# Design review of a minibinder against Campylobacter indole-3-glycerol-phosphate synthase

The site on this target posed a mixed chemical problem. Where a helix ended and turned into a loop, hydrophobic side chains lay among acidic groups and accessible backbone. A binder had to cover the nonpolar surface while offering partners to any polar groups it stripped of water.

The target was indole-3-glycerol-phosphate synthase from Campylobacter: MKILGDELIKFEPLYLCKSEDEISSSRQNLFKFDRNFIKRALEVGASFSVFVTNANEAIIANAAGAKFIIADIDIAKDLAKIAESYLFDALIAVLIKDESELAQLAKFNIDAAILPNAIKE

The starting design was a helical minibinder of 68 residues: SPRERSLAHMKRRHFAIKDAHKAGIDARAEGRDLVAEIRAFLRRHPDSDLGHRIYRASVGLLKKILAQ

Predicted starting complex, target first:
């Protein structure tokens, strides 16, 4: 399991984008699932990660080349199964408050845990 | 990259073996060979999340094939 935002483990930050203009080819972009944001990231050749609320968004995000697909743990459990069945290139991730939540994620084959320190604005 | 090309190749082999099994074609040897190749890859790249995903799926597929 990959861990983003822990002081013991090297990680690349995820940069929150509030608008399409903030999407940059020089860093890992982070935004909620939005077809126009994804199109913009693809146009500029930017790496991107996506918050999703359902499996259809996750399937589209993976096909579009997302790095991380981030969901609430209840959704992420199901997404991890889908990702294994279809061999997603994207990593299924969950935003966690602290390291006490790691063991629960490991039980469900979730690919990554994202701590608050990994997300930059 | 060579690593990304290896992963893509192992994915294609996984689905080819799955399709052969669904079509009633004996894929036991191909399934064993794929699992062995993925194990060798993971020895060289133990940090590969996609490699571990392909491994779990391919072991599961092989178990299904051998049970029939």
């Amino acid at each position: 399991m990959k861990i983003l935002g822990d002081e013991l483990i090297k990680f690349e930050p995820l940069y929150l984008c509030k608008s399409e203009d903030e999407i940059s080819s020089s860093r890992q972009n982070l935004f909620k699932f939005d077809r126009n944001f994804i199109k913009r990231a693809l146009e500029v050749g930017a790496s991107f990660s996506v918050f999703v609320t359902n499996a259809n968004e996750a399937i589209i995000a993976n096909a579009a080349g997302a790095k991380f697909i981030i969901a609430d743990i209840d959704i992420a459990k199901d997404l991890a199964k889908i990702a294994e069945s279809y061999l997603f290139d994207a990593l299924i991730a969950v935003l966690i408050k602290d390291e006490s939540e790691l063991a629960q994620l490991a039980k469900f084959n979730i690919d990554a845990a994202i701590l608050p320190n990994a997300i930059k604005e | 990259s060579p690593r990304e090309r290896s992963l893509a190749h192992m994915k294609r082999r996984h689905f080819a073996i799955k399709d052969a099994h669904k079509a009633g074609i004996d894929a036991r040897a191909e399934g064993r060979d794929l699992v062995a190749e993925i194990r060798a890859f993971l020895r060289r790249h133990p940090d590969s999340d996609l490699g571990h995903r392909i491994y779990r799926a391919s072991v599961g597929l092989l178990k299904k094939i051998l049970a029939q």

All structures and binding effects were computed by predicting each complex and scoring its interface; none was measured.

Target residues are marked as such below, and all other residues and all changes belong to the binder. At the start, helix 1 placed K11, H14 and F15 around target L87. Helix 3 added I54 against the same leucine, while D49, R53 and R56 formed salt bridges with the target. Each mutant was made from the running best and compared with it, and its changes were carried forward only where stated.

1. K11R/R53P/I54R altered three neighbours of target L87. K11 had also paired with target D89, and R53 with target D111 and the loop backbone. Predicted binding was greatly reduced, and no reliable pose emerged. Proline probably disturbed helix 3 while removing the arginine's bonds, but its share could not be separated from the other changes.

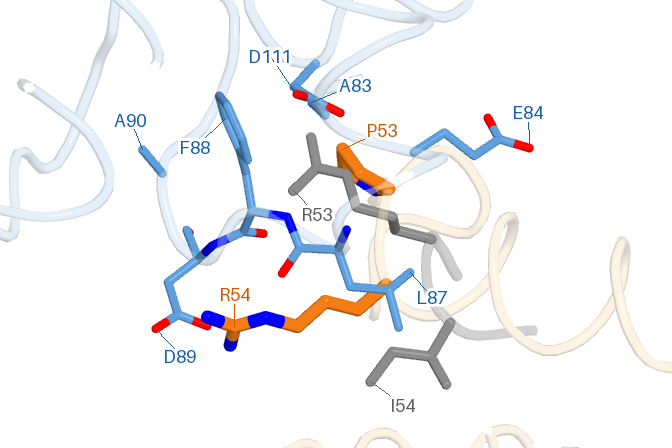
R53P and I54R are laid onto the earlier pose near target L87, F88, A90 and D111, with old side chains gray, new ones orange and target residues blue. These views use one predicted model apiece and draw its polar contacts as dashes; some don't hold up in repeat predictions, and the text doesn't count them.

2. In F15Y/D49S/R56I/A57G, the original F15 had rested against target Y86 and L87, D49 and R56 had paired with target K2 and E84 respectively, and A57 had grazed the site. The predicted effect was strongly negative. The binder could not be placed with confidence; lost salt bridges and a helix-weakening glycine were both plausible causes.

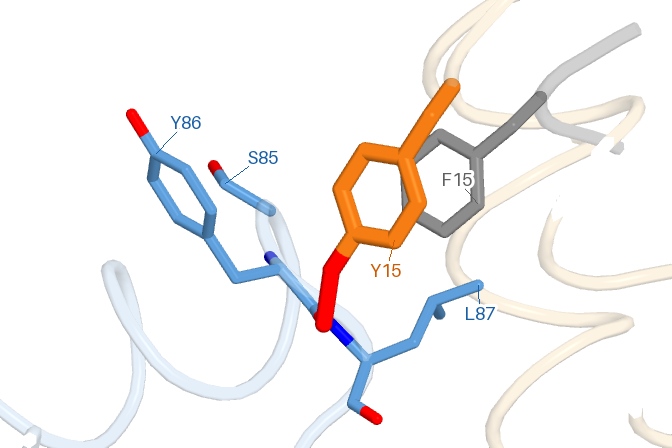
F15Y is shown with target S85, Y86 and L87.

3. K11R alone replaced the lysine that lay against target L87, hydrogen-bonded to its backbone and formed a salt bridge with target D89. The mutant was inferior by the score, and its pose was uncertain. Because the charge was preserved, the result suggested that lysine's reach and compact amine fitted better than a broad guanidinium group.

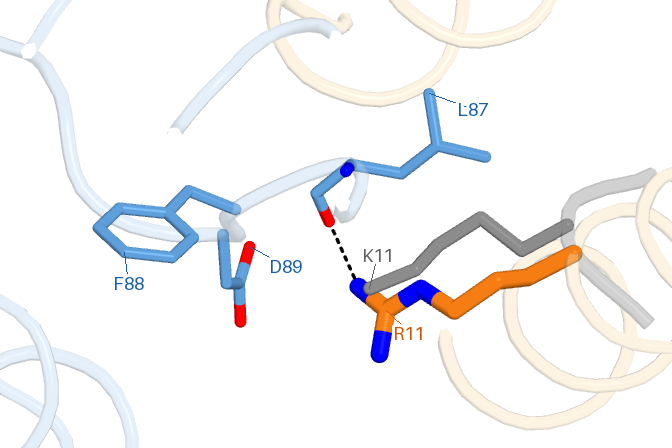
K11R is shown beside target L87, F88 and D89.

4. A8Q lengthened a helix 1 residue that had made no stable contact with the target. Predicted binding improved, and the mutant became the running best. Q8 hydrogen-bonded to target D89, so the likely benefit was an amide donor reaching a carboxylate to which alanine offered nothing.

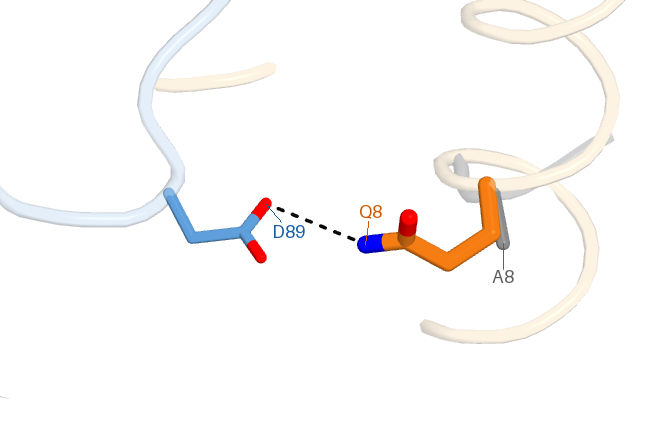
A8Q is shown with target D89.

5. K11I put a branched hydrocarbon in place of the lysine engaging target L87 and D89. The predicted effect was strongly negative, with no dependable pose. Isoleucine could supply neither the backbone hydrogen bond nor the salt bridge, which implied that nonpolar contact alone was insufficient here.

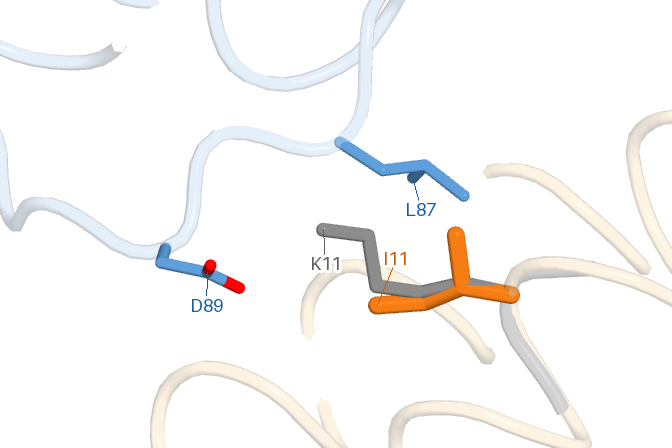
K11I is laid onto the earlier pose beside target L87 and D89.

6. R53K/I54L made two conservative changes in helix 3. R53 had touched target A83, E84 and L87, bonded to the backbone of target F88 and A90, and paired with target D111; I54 had touched target L87. Predicted binding was reduced. K53 kept the polar bonds but leaned on target D111 instead of the other three residues, while L54 still met the leucine. Arginine's wider coverage may have mattered, although neither change was isolated.

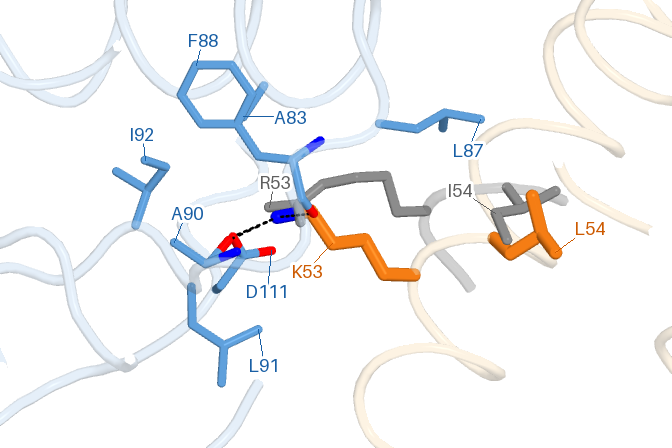
R53K and I54L are shown with target A83, L87, F88, A90 and D111.

7. K11I/D49W/R53I substituted hydrophobic residues for the salt-bridge partners of target D89, K2 and D111, respectively. This mutant was far inferior by the score and had no well-defined placement. K11I had already been costly alone, and removing R53 presumably left still more of the polar loop unpartnered.

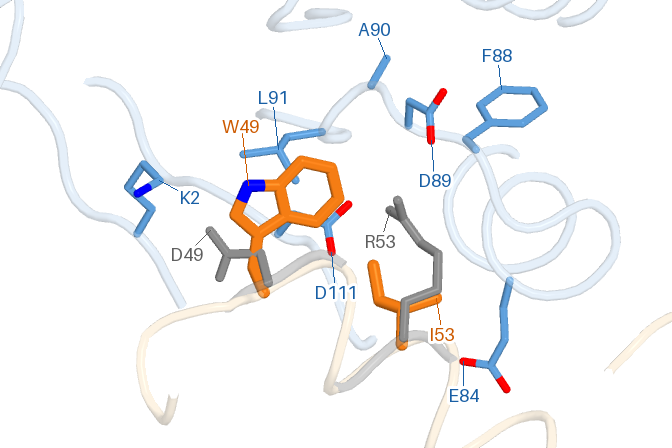
D49W and R53I are overlaid on the earlier pose near target K2, L91 and D111.

8. F15Y/R53V/A57K changed the ring against target Y86 and L87, the arginine bonded to the target loop, and an alanine in marginal contact with target E84 and L87. Predicted binding was sharply reduced, leaving no trustworthy pose. Valine could not reproduce the arginine's hydrogen bonds, a likely cost, but the other changes may also have contributed.

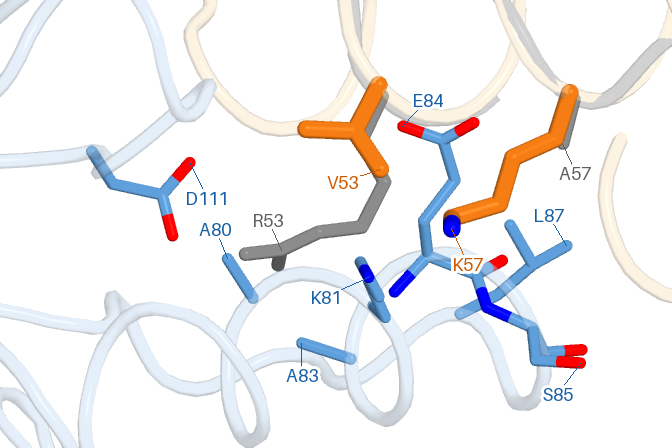
R53V and A57K are laid onto the earlier pose near target E84, L87 and D111.

9. P2R/L50R/G51A involved two residues without lasting target contacts and L50, which had only brushed target L87, F88 and D89. The predicted effect was positive, and all three changes entered the running best. R50 lay against target D89 and formed a salt bridge with it, while R53 shifted its packing from target E84 to F88. The added charge pair was the most visible explanation, though A51 may also have steadied helix 3.

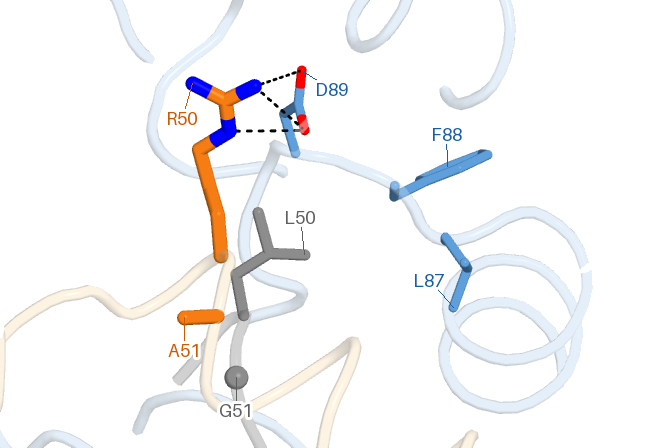
L50R and G51A are shown with target L87, F88 and D89.

10. Q8N/H14L/R50N/R56K came next. Q8 now only grazed target D89, H14 rested on target L87, R50 paired with target D89, and R56 bridged to target E84 and D111. The mutant proved far inferior by the score, and its position on the target was unresolved. Losing the R50 salt bridge might have hurt, but the four effects could not be disentangled.

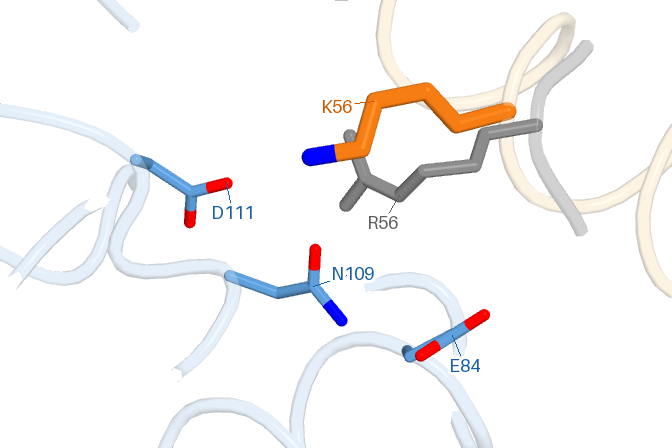
R56K is shown with target E84, N109 and D111.

11. K11L/F15H/I54V reshaped the surroundings of target L87, which K11 and F15 contacted closely and I54 by now only lightly. Predicted binding was much reduced, and no convincing pose was found. The result was consistent with a need for the K11 amine, although a smaller, more polar ring at position 15 could have added to the loss.

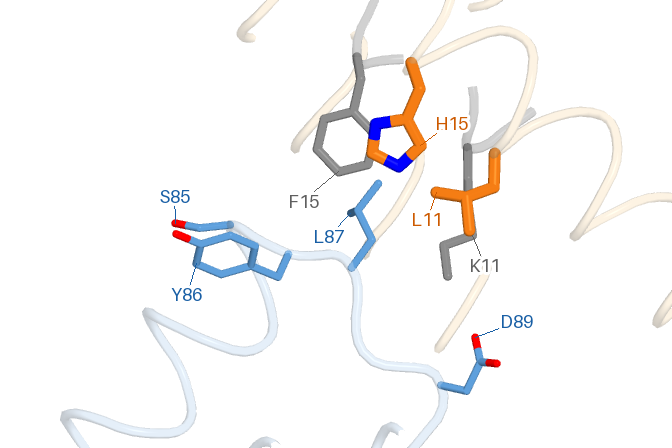
K11L and F15H are shown with target Y86, L87 and D89.

12. I54M exchanged the isoleucine at the fringe of target L87 for a longer, unbranched side chain. The predicted effect was strongly negative. Yet M54 packed against that leucine, and R53 regained contact with target E84. The contacts did not explain the loss, a reminder that touching more of the target need not improve a design.

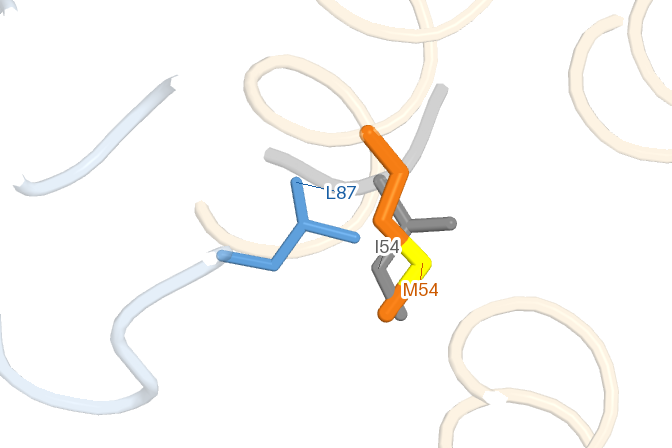
I54M is shown beside target L87.

13. A23R/S48N/D49L/Y55L changed three residues with no persistent target contact, together with D49, then paired with target K2 and K67. The mutant was superior by the score and became the running best. L49 packed against target L91 and D111, Q8 recovered its hydrogen bond to target D89, and R53 moved its packing from target F88 to E84. E4 also came near the like-charged target D89. Removing an acid near the target's carboxylates may have outweighed the lost salt bridges, but D49L was never tested alone.

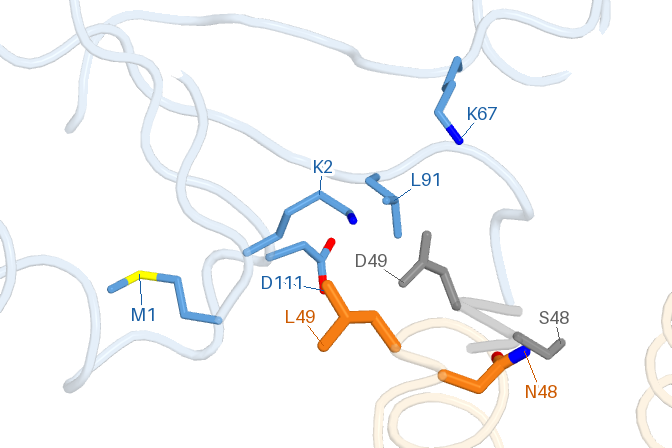
D49L and S48N are shown with target K2, K67, L91 and D111.

14. R3E/V35I altered positions in helices 1 and 2 that had no steady contact with the target. Predicted binding was improved, and both changes joined the running best. Neither new residue engaged the target, so any benefit was presumably indirect. R50, R53 and I54 gained packing against target L91, D111 and F88, respectively, while L49 lost its contacts and R50 stopped packing against target D89.

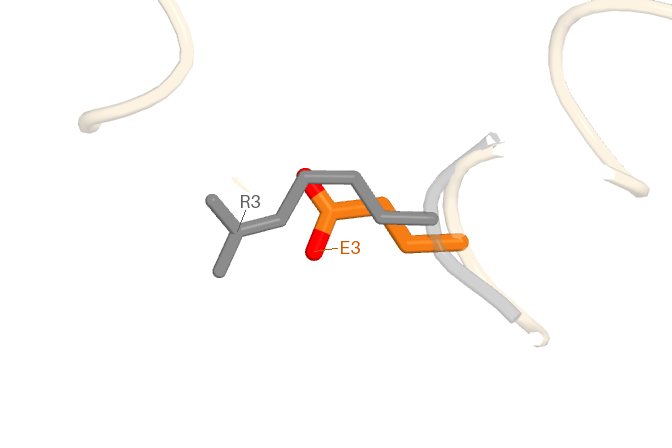
R3E is shown with no target residue close enough to draw.

15. Q8E/H14E introduced acids where Q8 had hydrogen-bonded to target D89 and H14 had lain against target L87. The predicted effect was large and negative, and the complex could not be modelled confidently. Repulsion was a reasonable inference, since glutamate at position 8 would present a carboxylate to another carboxylate, though H14E may have shared the blame.

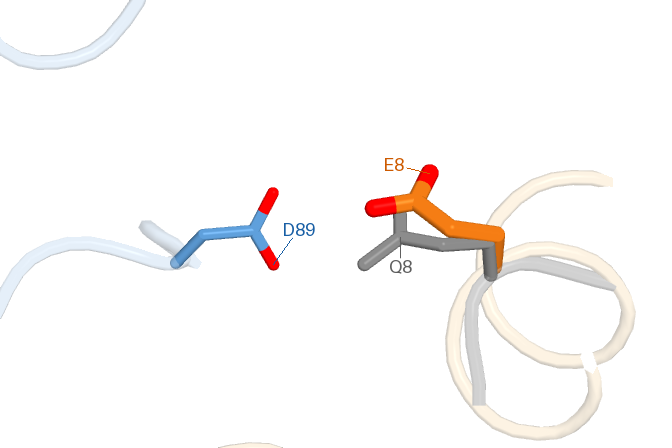
Q8E is overlaid on the earlier pose beside target D89.

16. S58A removed the hydroxyl from a helix 3 serine that touched target L87. Predicted binding was reduced. A58 made no lasting contact, and the packing around L49, R50, R53 and I54 reverted to its pattern before mutant 14. The serine may have helped seat helix 3.

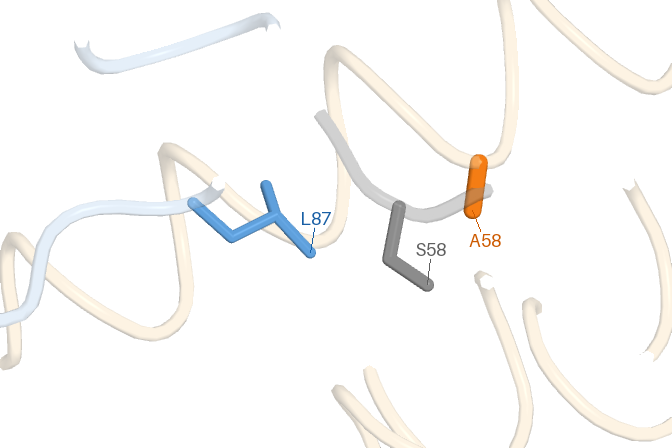
S58A is shown with target L87.

17. R53S/I54V/A57K replaced the arginine bonded to target F88, A90 and D111, the isoleucine against target F88, and the alanine now against target E84. By the score, the mutant was far inferior. S53 hydrogen-bonded to target D111, V54 met target L87, and K57 touched target E84 while pairing with target D111. However, position 53 lost its backbone bonds, and L61 lost contact with target S85. A substitute salt bridge apparently could not make up for what was removed.

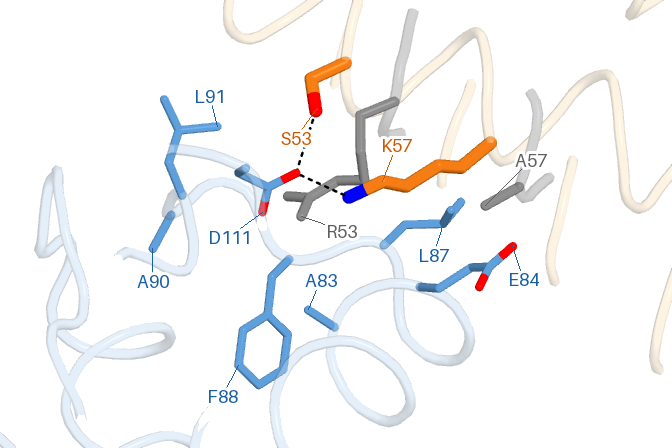
R53S and A57K are shown with target E84, F88, A90 and D111.

18. Q8A restored the starting alanine in place of the glutamine bonded to target D89. The predicted effect was negative. The hydrogen bond disappeared, helix 3 contacts shifted, and E4 was no longer close to target D89. Together with mutant 4, this reversal supported a contribution from the glutamine in two different backgrounds.

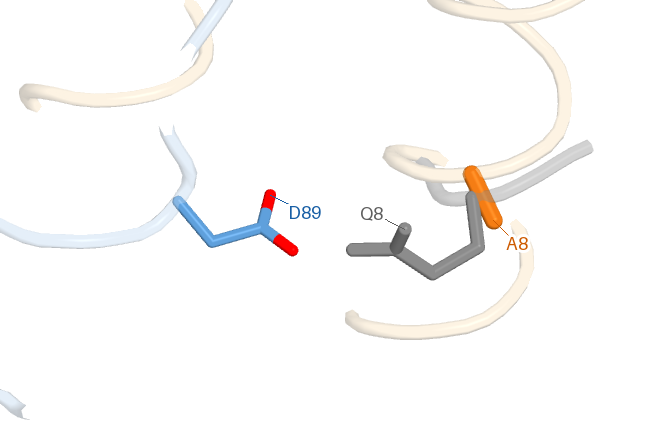
Q8A is shown beside target D89.

19. Q8E/F15W/R53Y changed the donor to target D89, the ring on target Y86 and L87, and the arginine engaging target F88, A90 and D111. Predicted binding was greatly reduced, without a credible pose. Charge repulsion, crowding by the larger ring and loss of the arginine's bonds were all possible causes.

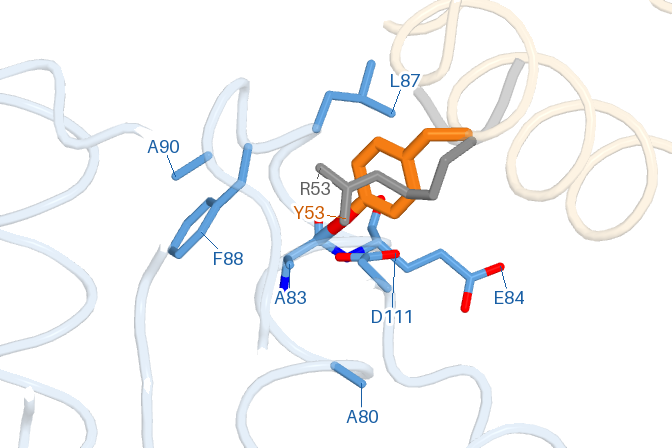
R53Y is laid onto the earlier pose near target E84, F88, A90 and D111.

The best design overall was mutant 14, which carried P2R/R3E/A8Q/A23R/V35I/S48N/D49L/L50R/G51A/Y55L. It was far superior to the start by the score, and its interface was predicted with confidence.

Its sequence was: SREERSLQHMKRRHFAIKDAHKRGIDARAEGRDLIAEIRAFLRRHPDNLRAHRILRASVGLLKKILAQ

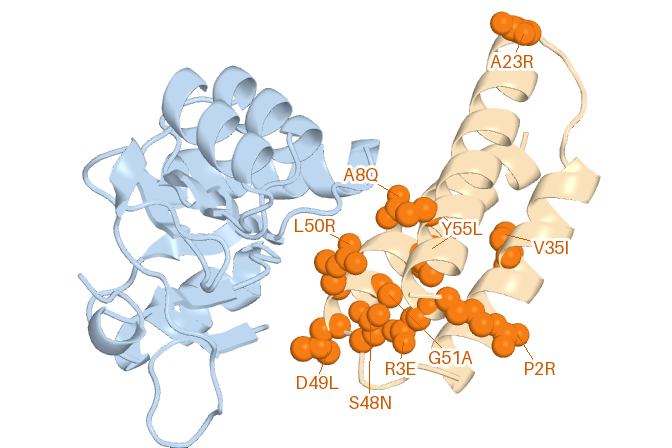
The final complex is shown with the target pale blue, the binder pale orange and the side chains that differ from the start as orange spheres.

The predictions favored a binder that surrounded target L87 and supplied donors and positive charges to the adjacent backbone and acids. Lysine at position 11 had direct support, since both arginine and isoleucine were inferior as single changes. Arginine at position 53 joined the backbone of target F88 and A90 to target D111; every mutant replacing it lost ground, although each carried other changes. Target D89 accepted further partners in glutamine at position 8, tested in both directions, and arginine at position 50, which arrived within a group.

Around these polar bonds, the favored design kept H14 and S58 against target L87, F15 against target Y86 and L87, I54 against target F88, A57 against target E84, and L61 against target S85. Single changes supported isoleucine over methionine at position 54 and serine over alanine at position 58, while the other packing preferences were less certain. The original salt bridges of D49 were dispensable.

The predictions argued against acids at positions 8 and 14, hydrophobic replacements for K11 or R53, and proline or added glycine in helix 3, though much of that evidence came from combined changes. They favored keeping K11 and R53 intact and adding hydrogen-bond donors around target D89.